The starting design is a 90-residue helical minibinder that rests against a DUF4406 domain-containing protein from Bacteroidia. Every structure and binding effect described here comes from computation, not experiment.

Target sequence: MIIYLSGITPDTDLKEIDRLKSHIMELGYTIFNPEDKSFNQLSWAENLQNRLGFLSSSNAIYMLPNWRDSIMARIELTAAMSDKIPACFSLEDINKLITTLDG

Starting binder: MNKKERKKKLKRLIKILRIIVKLIKEALENGSSLDDIEEYLERLMEVLEVFEEFVKKYGIEEKKVKKFLKKLKKFKKKVEKKIKKRKKKQ

Co-folded model of the target and the binder:
């Protein structure tokens, strides 16, 4: 199960990302951080295209707390909803999603 | 790029453009700051440039694609006029 991480902003607390990643990995799932695949030589629009390609192959999207401050994250959430990819806004949402998939 | 990948990429570009248009409309409706609306417009223009280059590169002549592009350019001009009008009031 691949969980797409959305909503990284300059204000994002990287320690909280590490804690989230550890929790999800303990559950046996993979976090995909699209910032790891961003290329400086590509335009914002080209990187967005690539990111939505990765999102379409993901099983869920996780929205970080400051996602409303990111036009990129707003686009990613809207795209996920259109593709019926579940959106999670907290660890509780992740736990509910896992229970549904295991059931 | 094969035909299947080209079609998938075209659909993704159209989807992105529709989403940004929706976000701009919502921002205008909700009275968002001028800076926010300008950022949305800048991103729309960046994606529109990529879209136009893609259409030209692969010789896409579909009537629906041309009509969509025309509507986007009209929308862009409308937003630009609203921004200019707002700046004069400030």
């Amino acid at each position: 199960m691949i969980i797409y991480l959305s909503g990284i902003t300059p204000d994002t607390d990287l320690k909280e990302i590490d804690r989230l990643k550890s929790h999800i990995m303990e559950l046996g799932y993979t976090i995909f951080n699209p910032e790891d695949k961003s290329f400086n030589q590509l335009s914002w629009a080209e990187n967005l295209q690539n990111r939505l390609g990765f999102l379409s192959s993901s099983n869920a999207i996780y929205m970080l707390p400051n996602w409303r401050d990111s036009i990129m994250a707003r686009i990613e959430l809207t795209a996920a909803m259109s593709d019926k990819i579940p959106a999670c806004f907290s660890l509780e949402d992740i736990n509910k999603l896992i229970t549904t998939l295991d059931g | 790029m094969n035909k299947k990948e080209r079609k998938k990429k075209l659909k993704r570009l159209i989807k992105i453009l529709r989403i940004i248009v929706k976000l701009i409309k919502e921002a205008l409706e909700n009275g968002s700051s001028l800076d926010d609306i300008e950022e949305y417009l800048e991103r729309l223009m960046e994606v529109l440039e990529v879209f136009e280059e893609f259409v030209k590169k692969y010789g896409i002549e579909e009537k629906k694609v041309k009509k969509f592009l025309k509507k986007l350019k009209k929308f862009k001009k409308k937003v630009e006029k609203k921004i200019k009008k707002r700046k004069k009031k400030q």

The binder's first helix lies across the target's Leu48, Gln49 and Leu52 and reaches Arg74, Ile75, Thr78, Ala79 and Asp83. Its second helix meets the target's Trp44, Ala45 and Ile71. All substitutions are in the binder, and each mutant is built on and compared with the best design so far.

Arg12 packs against target Gln49 and Leu52, and Val47 against Ala45. Is Arg12→Lys + Val47→Thr a predicted gain, a loss or neutral? Neutral, so the starting design stays. Both replacements keep those contacts, probably because they resemble the originals in shape, and binder Val50 now reaches Ala45.

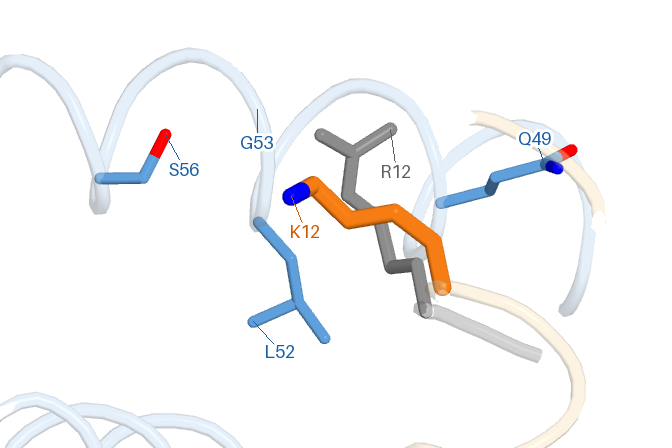
Arg12→Lys near target Gln49 and Leu52, with the old side chain gray, the new one orange and target residues blue. Here and below, any dashes link polar atoms that lie close in one sampled model; the description keeps to bonds found in a majority of the models.

Ile16 sits on target Leu48, Gln49 and Leu52, and Arg43 on Trp44 and Ile71. Is Ile16→Thr + Arg43→Phe deleterious to predicted binding? Yes, severely. Thr16 hydrogen-bonds to Gln49 but loses Leu48, while Phe43 adds Ile75. Reduced nonpolar packing at 16 or the lost charge at 43 could be responsible.

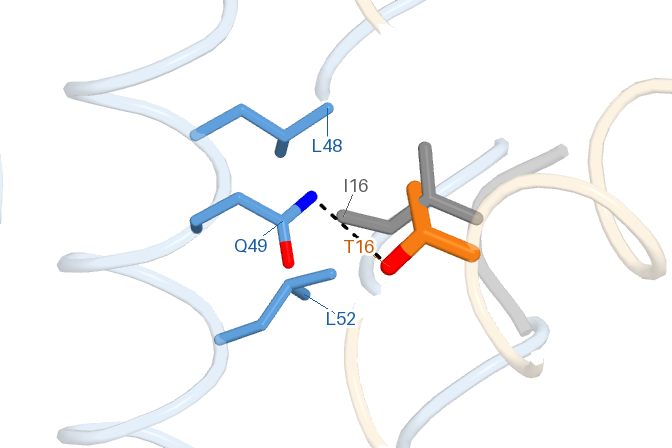
Ile16→Thr beside target Leu48, Gln49 and Leu52.

Ile19 covers target Ile75, Thr78 and Ala79. Would Ile19→Thr leave binding unaffected? No, it is predicted to drop. Threonine loses Ala79, and a smaller, more polar side chain probably suits this largely nonpolar patch less well.

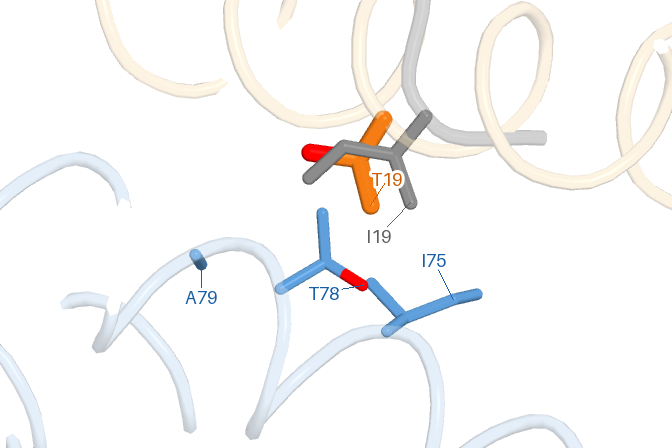
Ile19→Thr with target Ile75, Thr78 and Ala79.

Lys15 touches target Ala79 and forms a salt bridge with Asp83. Is Lys15→Arg bad news for binding? No, the prediction barely moves. Arginine preserves the charge and both contacts, and an added hydrogen bond to the Ala79 backbone brings no evident benefit.

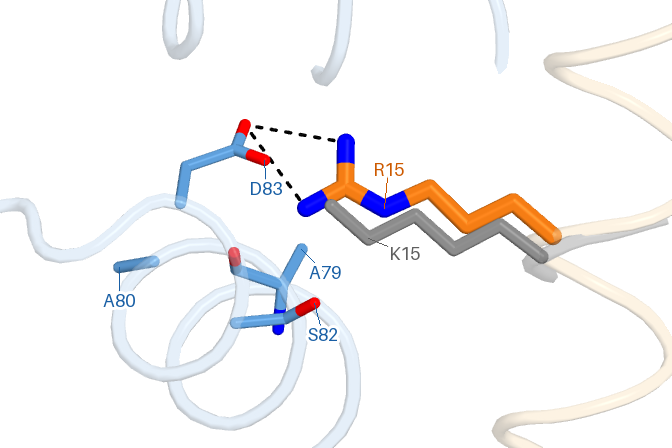
Lys15→Arg near target Ala79 and Asp83.

Ile19→Ala + Arg43→Leu alters the residues over the target's Ile75, Thr78 and Ala79 and its Trp44 and Ile71. Gain, loss or neutral? A large predicted loss. Ala19 retains only Thr78, while Leu43 keeps both partners. Shrinking residue 19 plausibly hurts again, but the change at 43 may contribute too.

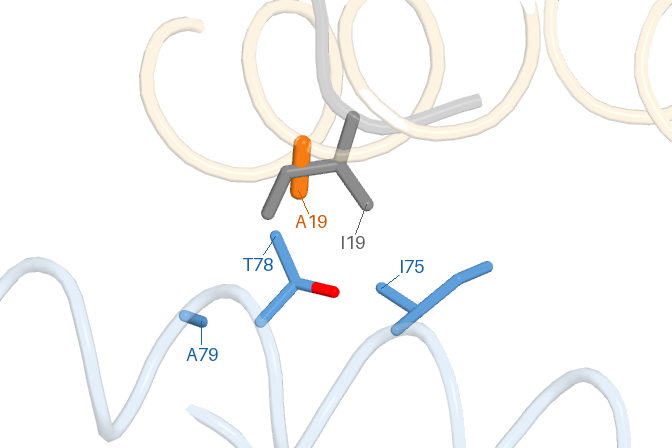
Ile19→Ala with target Ile75, Thr78 and Ala79.

Ile20 rests on target Ile75. Is Ile20→Asp deleterious? No, it is predicted to be neutral. Aspartate scarcely reaches Ile75, while binder Arg12 gains hydrogen bonds to target Gln49. Either the original contact matters little or the new bonds compensate.

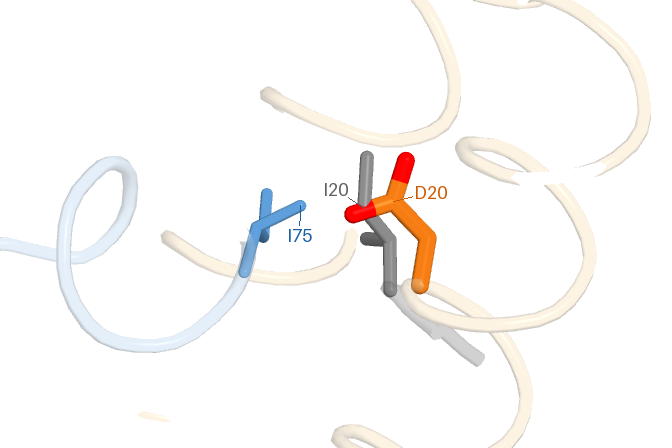
Ile20→Asp beside target Ile75.

Val47 meets target Ala45. Is it true that Val47→Ala would leave predicted binding unchanged? Yes, essentially. Alanine only grazes Ala45, but binder Val50 picks up that contact and may cover for it.

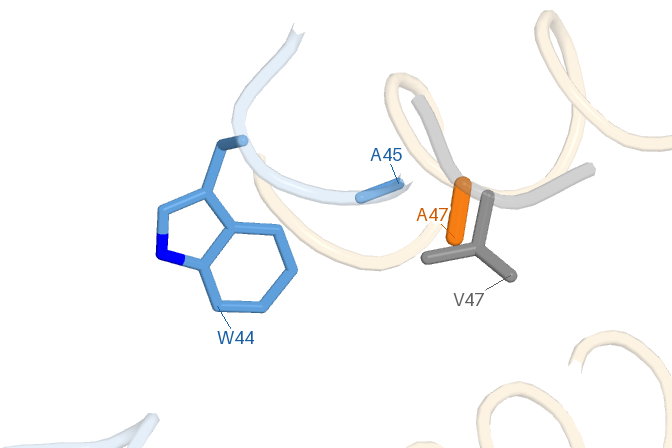
Val47→Ala near target Trp44 and Ala45.

Arg12 stretches along target Gln49 and Leu52. Does Arg12→Trp spell trouble? Yes, predicted binding suffers badly. Tryptophan keeps only Gln49, and binder Leu13 and Val47 lose their target contacts. A bulky, rigid ring probably fits poorly where the flexible arginine and lysine chains can settle.

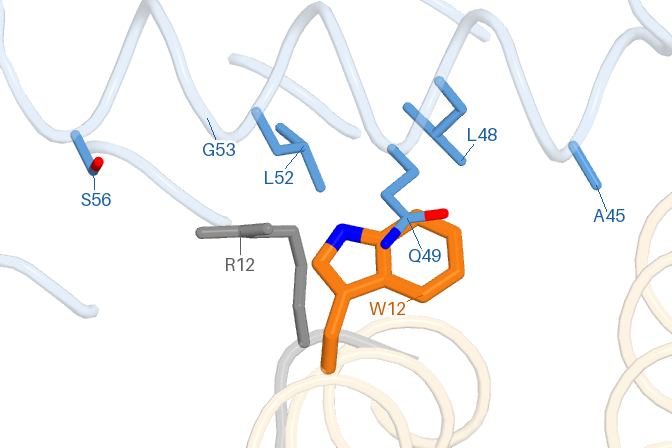
Arg12→Trp among target Leu48, Gln49 and Leu52.

Leu23 packs against target Arg74. Does Leu23→Glu count as a gain, a loss or neutral? A loss, as modelled. Glutamate makes a salt bridge with Arg74 in place of the packing. An exposed charge pair may not repay the cost of giving up leucine's nonpolar bulk.

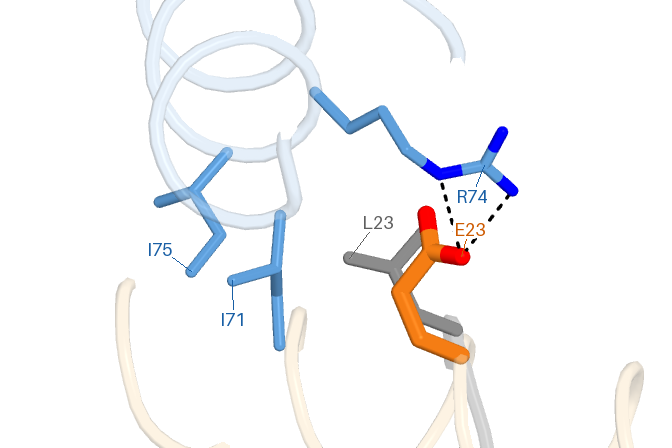
Leu23→Glu with target Ile71, Arg74 and Ile75.

Is Leu23→Thr, at the same contact with target Arg74, harmful to predicted binding? Yes, greatly. Threonine touches target Ile71 instead, and farther along the helix binder Arg12 and Leu13 lose their hold on the target. Leucine may help seat the whole helix, which a short, branched polar residue does poorly.

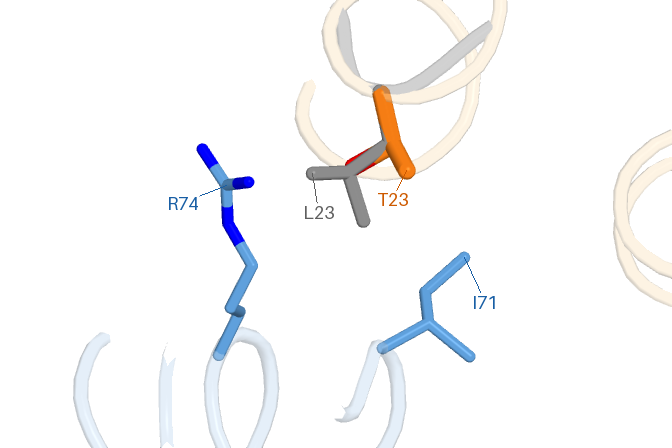
Leu23→Thr near target Ile71 and Arg74, with the old binder laid onto the new pose.

Val47 touches target Ala45, while Lys73, in the binder's third helix, has no steady target contact. Would Val47→Thr + Lys73→Arg leave binding unaffected? No, it is predicted to rise, and this mutant becomes the best design so far. Thr47 keeps Ala45 and is joined there by binder Val50, while Arg73 makes no lasting contact either. Binder Arg12 trades target Leu52 for Gly53. The contacts do not explain the gain, and since Thr47 also appeared in a neutral pair, neither substitution can be credited alone.

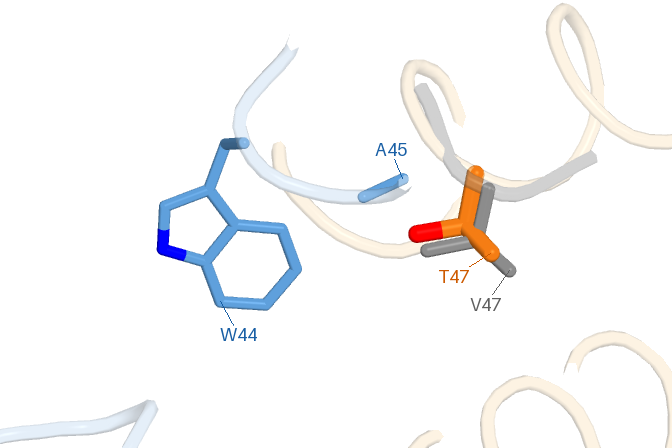
Val47→Thr beside target Trp44 and Ala45.

Lys15 meets target Ala79 and Asp83, and Ile19 covers Ile75, Thr78 and Ala79. Is Lys15→Tyr + Ile19→Tyr bad news? No, predicted binding is about level, and the pair is not kept. The salt bridge disappears, but Tyr15 packs on Leu52, Ile75 and Ala79 and hydrogen-bonds to the backbone of the latter two. Tyr19 covers Arg74, Ile75 and Thr78. Broad aromatic packing may offset what is lost.

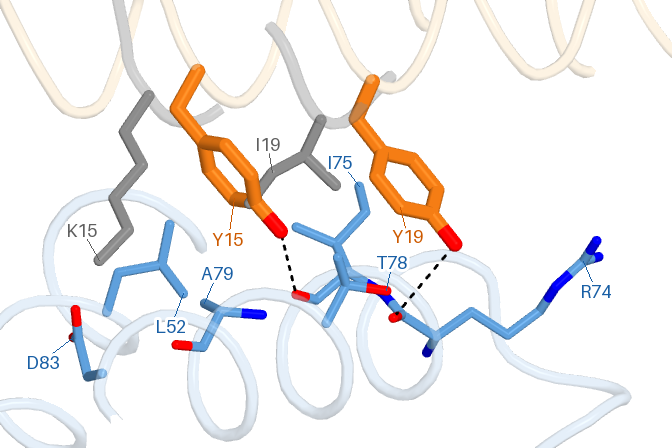
Lys15→Tyr + Ile19→Tyr among target Leu52, Arg74, Ile75, Thr78, Ala79 and Asp83.

Arg43 lies against target Trp44 and Ile71. Is Arg43→Lys a gain, a loss or neutral? Neutral in the prediction. Lysine keeps both contacts, likely because it too offers a long carbon chain with a positive tip.

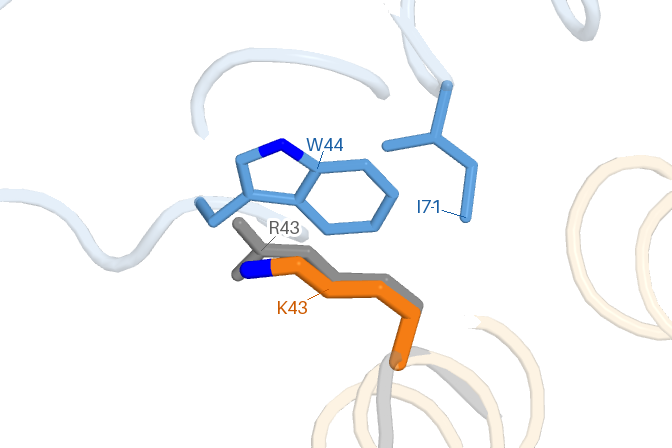
Arg43→Lys with target Trp44 and Ile71.

In the best design so far, Ile20 touches target Ile75 and Glu39 touches Ile71. Is Ile20→Val + Glu39→Arg deleterious? Yes, predicted binding weakens. Both contacts fade, and binder Leu23 and Tyr40 lose their contacts with target Arg74. The earlier tolerance of Asp20 casts suspicion on the charge reversal at 39, though it is not tested alone.

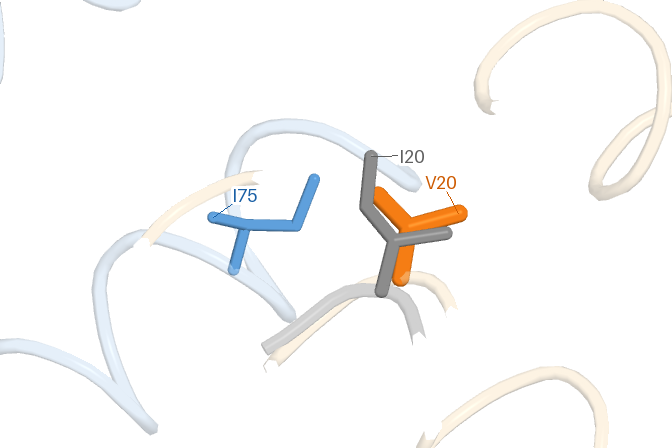
Ile20→Val beside target Ile75.

Ile20→Val + Arg43→Leu changes the residues facing target Ile75, Trp44 and Ile71. Would binding be unaffected? No, it is predicted to fall steeply. Val20 hardly reaches Ile75, and Leu43 keeps Trp44 but loses Ile71. Every mutant with an uncharged residue at 43 has fared much worse, which suggests a preference there, although each carried a second substitution.

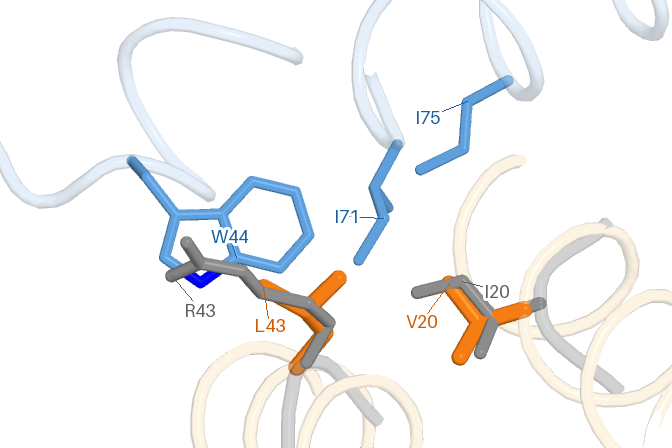
Ile20→Val + Arg43→Leu near target Trp44, Ile71 and Ile75.

Lys9 packs on target Gln49 and shares a backbone hydrogen bond with it. Is Lys9→Arg a setback? No, modelled binding stays about the same. Both interactions survive, as might be expected when one long, positive side chain replaces another.

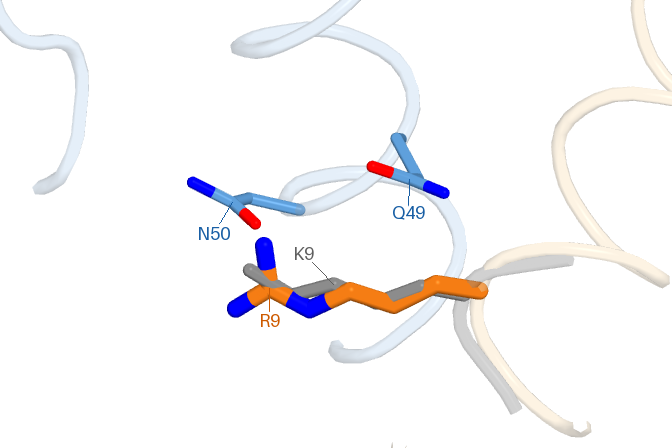
Lys9→Arg beside target Gln49 and Asn50.

Tyr40 packs on target Ile71 and hydrogen-bonds to Arg74. Is Tyr40→Leu a gain, a loss or neutral? A predicted gain, and it is carried forward alongside Thr47 and Arg73. Leucine keeps Ile71 but gives up the hydrogen bond, and binder Leu23 loosens from target Arg74 and Ile75. A compact nonpolar side chain may fit Ile71 better, though the contacts alone do not show why.

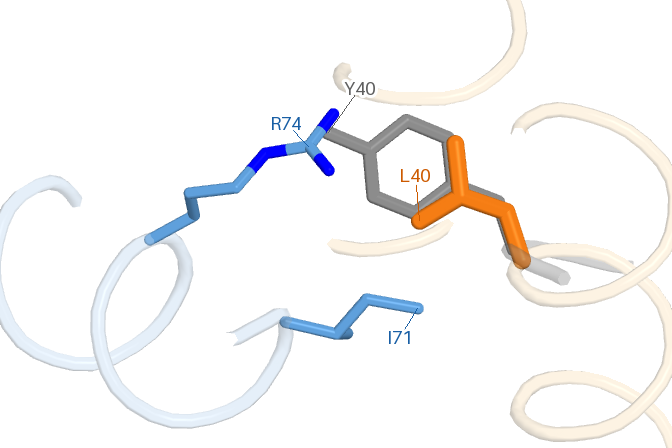
Tyr40→Leu with target Ile71 and Arg74.

Leu23 now only brushes target Arg74, Ile75 and Thr78, while Asp36 forms a salt bridge with Arg74. Is Leu23→Glu + Asp36→Asn deleterious? Yes, predicted binding declines. Glu23 packs and pairs with Arg74, while Asn36 has no steady contact. Moving the salt bridge seems a poor trade, consistent with the earlier result for Glu23, though losing Asp36 may also matter.

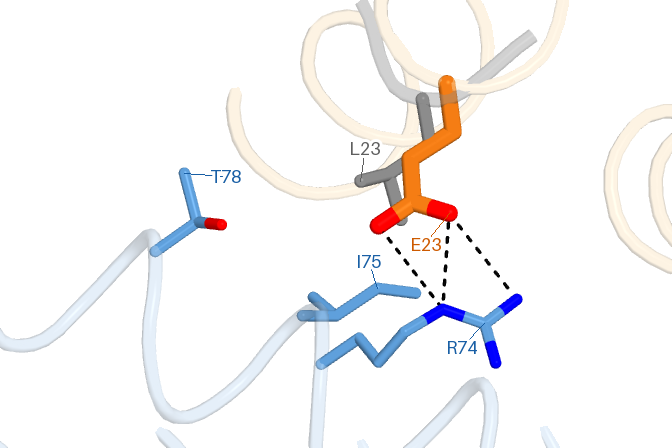
Leu23→Glu near target Arg74, Ile75 and Thr78.

The best design overall carries Tyr40→Leu + Val47→Thr + Lys73→Arg. It is predicted to bind far better than the starting design, with a confidently modelled interface.

Final binder: MNKKERKKKLKRLIKILRIIVKLIKEALENGSSLDDIEELLERLMETLEVFEEFVKKYGIEEKKVKKFLKKLRKFKKKVEKKIKKRKKKQ

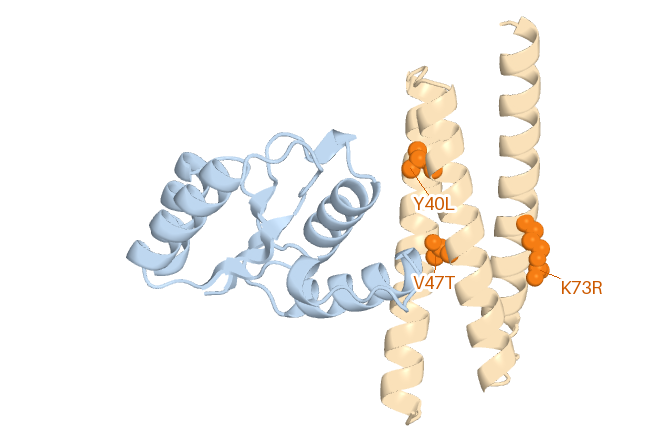
The final complex, with the target pale blue, the binder pale orange and the changed side chains as orange spheres.

The predictions favor a binder that covers the target's nonpolar patches with substantial side chains. Ile16 sits over target Leu48 and Leu52, Ile19 over Ile75, Thr78 and Ala79, and Leu40 against Ile71, where it outperforms tyrosine. Leucine is also preferred at binder position 23, despite its light contact. Long, flexible, positive residues suit positions 9 and 12 along target Gln49, position 43 against Trp44 and Ile71, and position 15 near Asp83, although tyrosines at 15 and 19 together do about as well. Binder Asp36, paired with target Arg74, and Glu39, beside Ile71, seem worth retaining, on the evidence of double mutants only. Positions 20 and 47 appear more forgiving, and Thr47 is favored in company with Arg73.

The predictions argue against small residues at 19, tryptophan at 12, and glutamate or threonine at 23. Less certainly, they discourage threonine at 16 and uncharged replacements at 43. On this target, a new hydrogen bond or salt bridge is not by itself a sign of better predicted binding.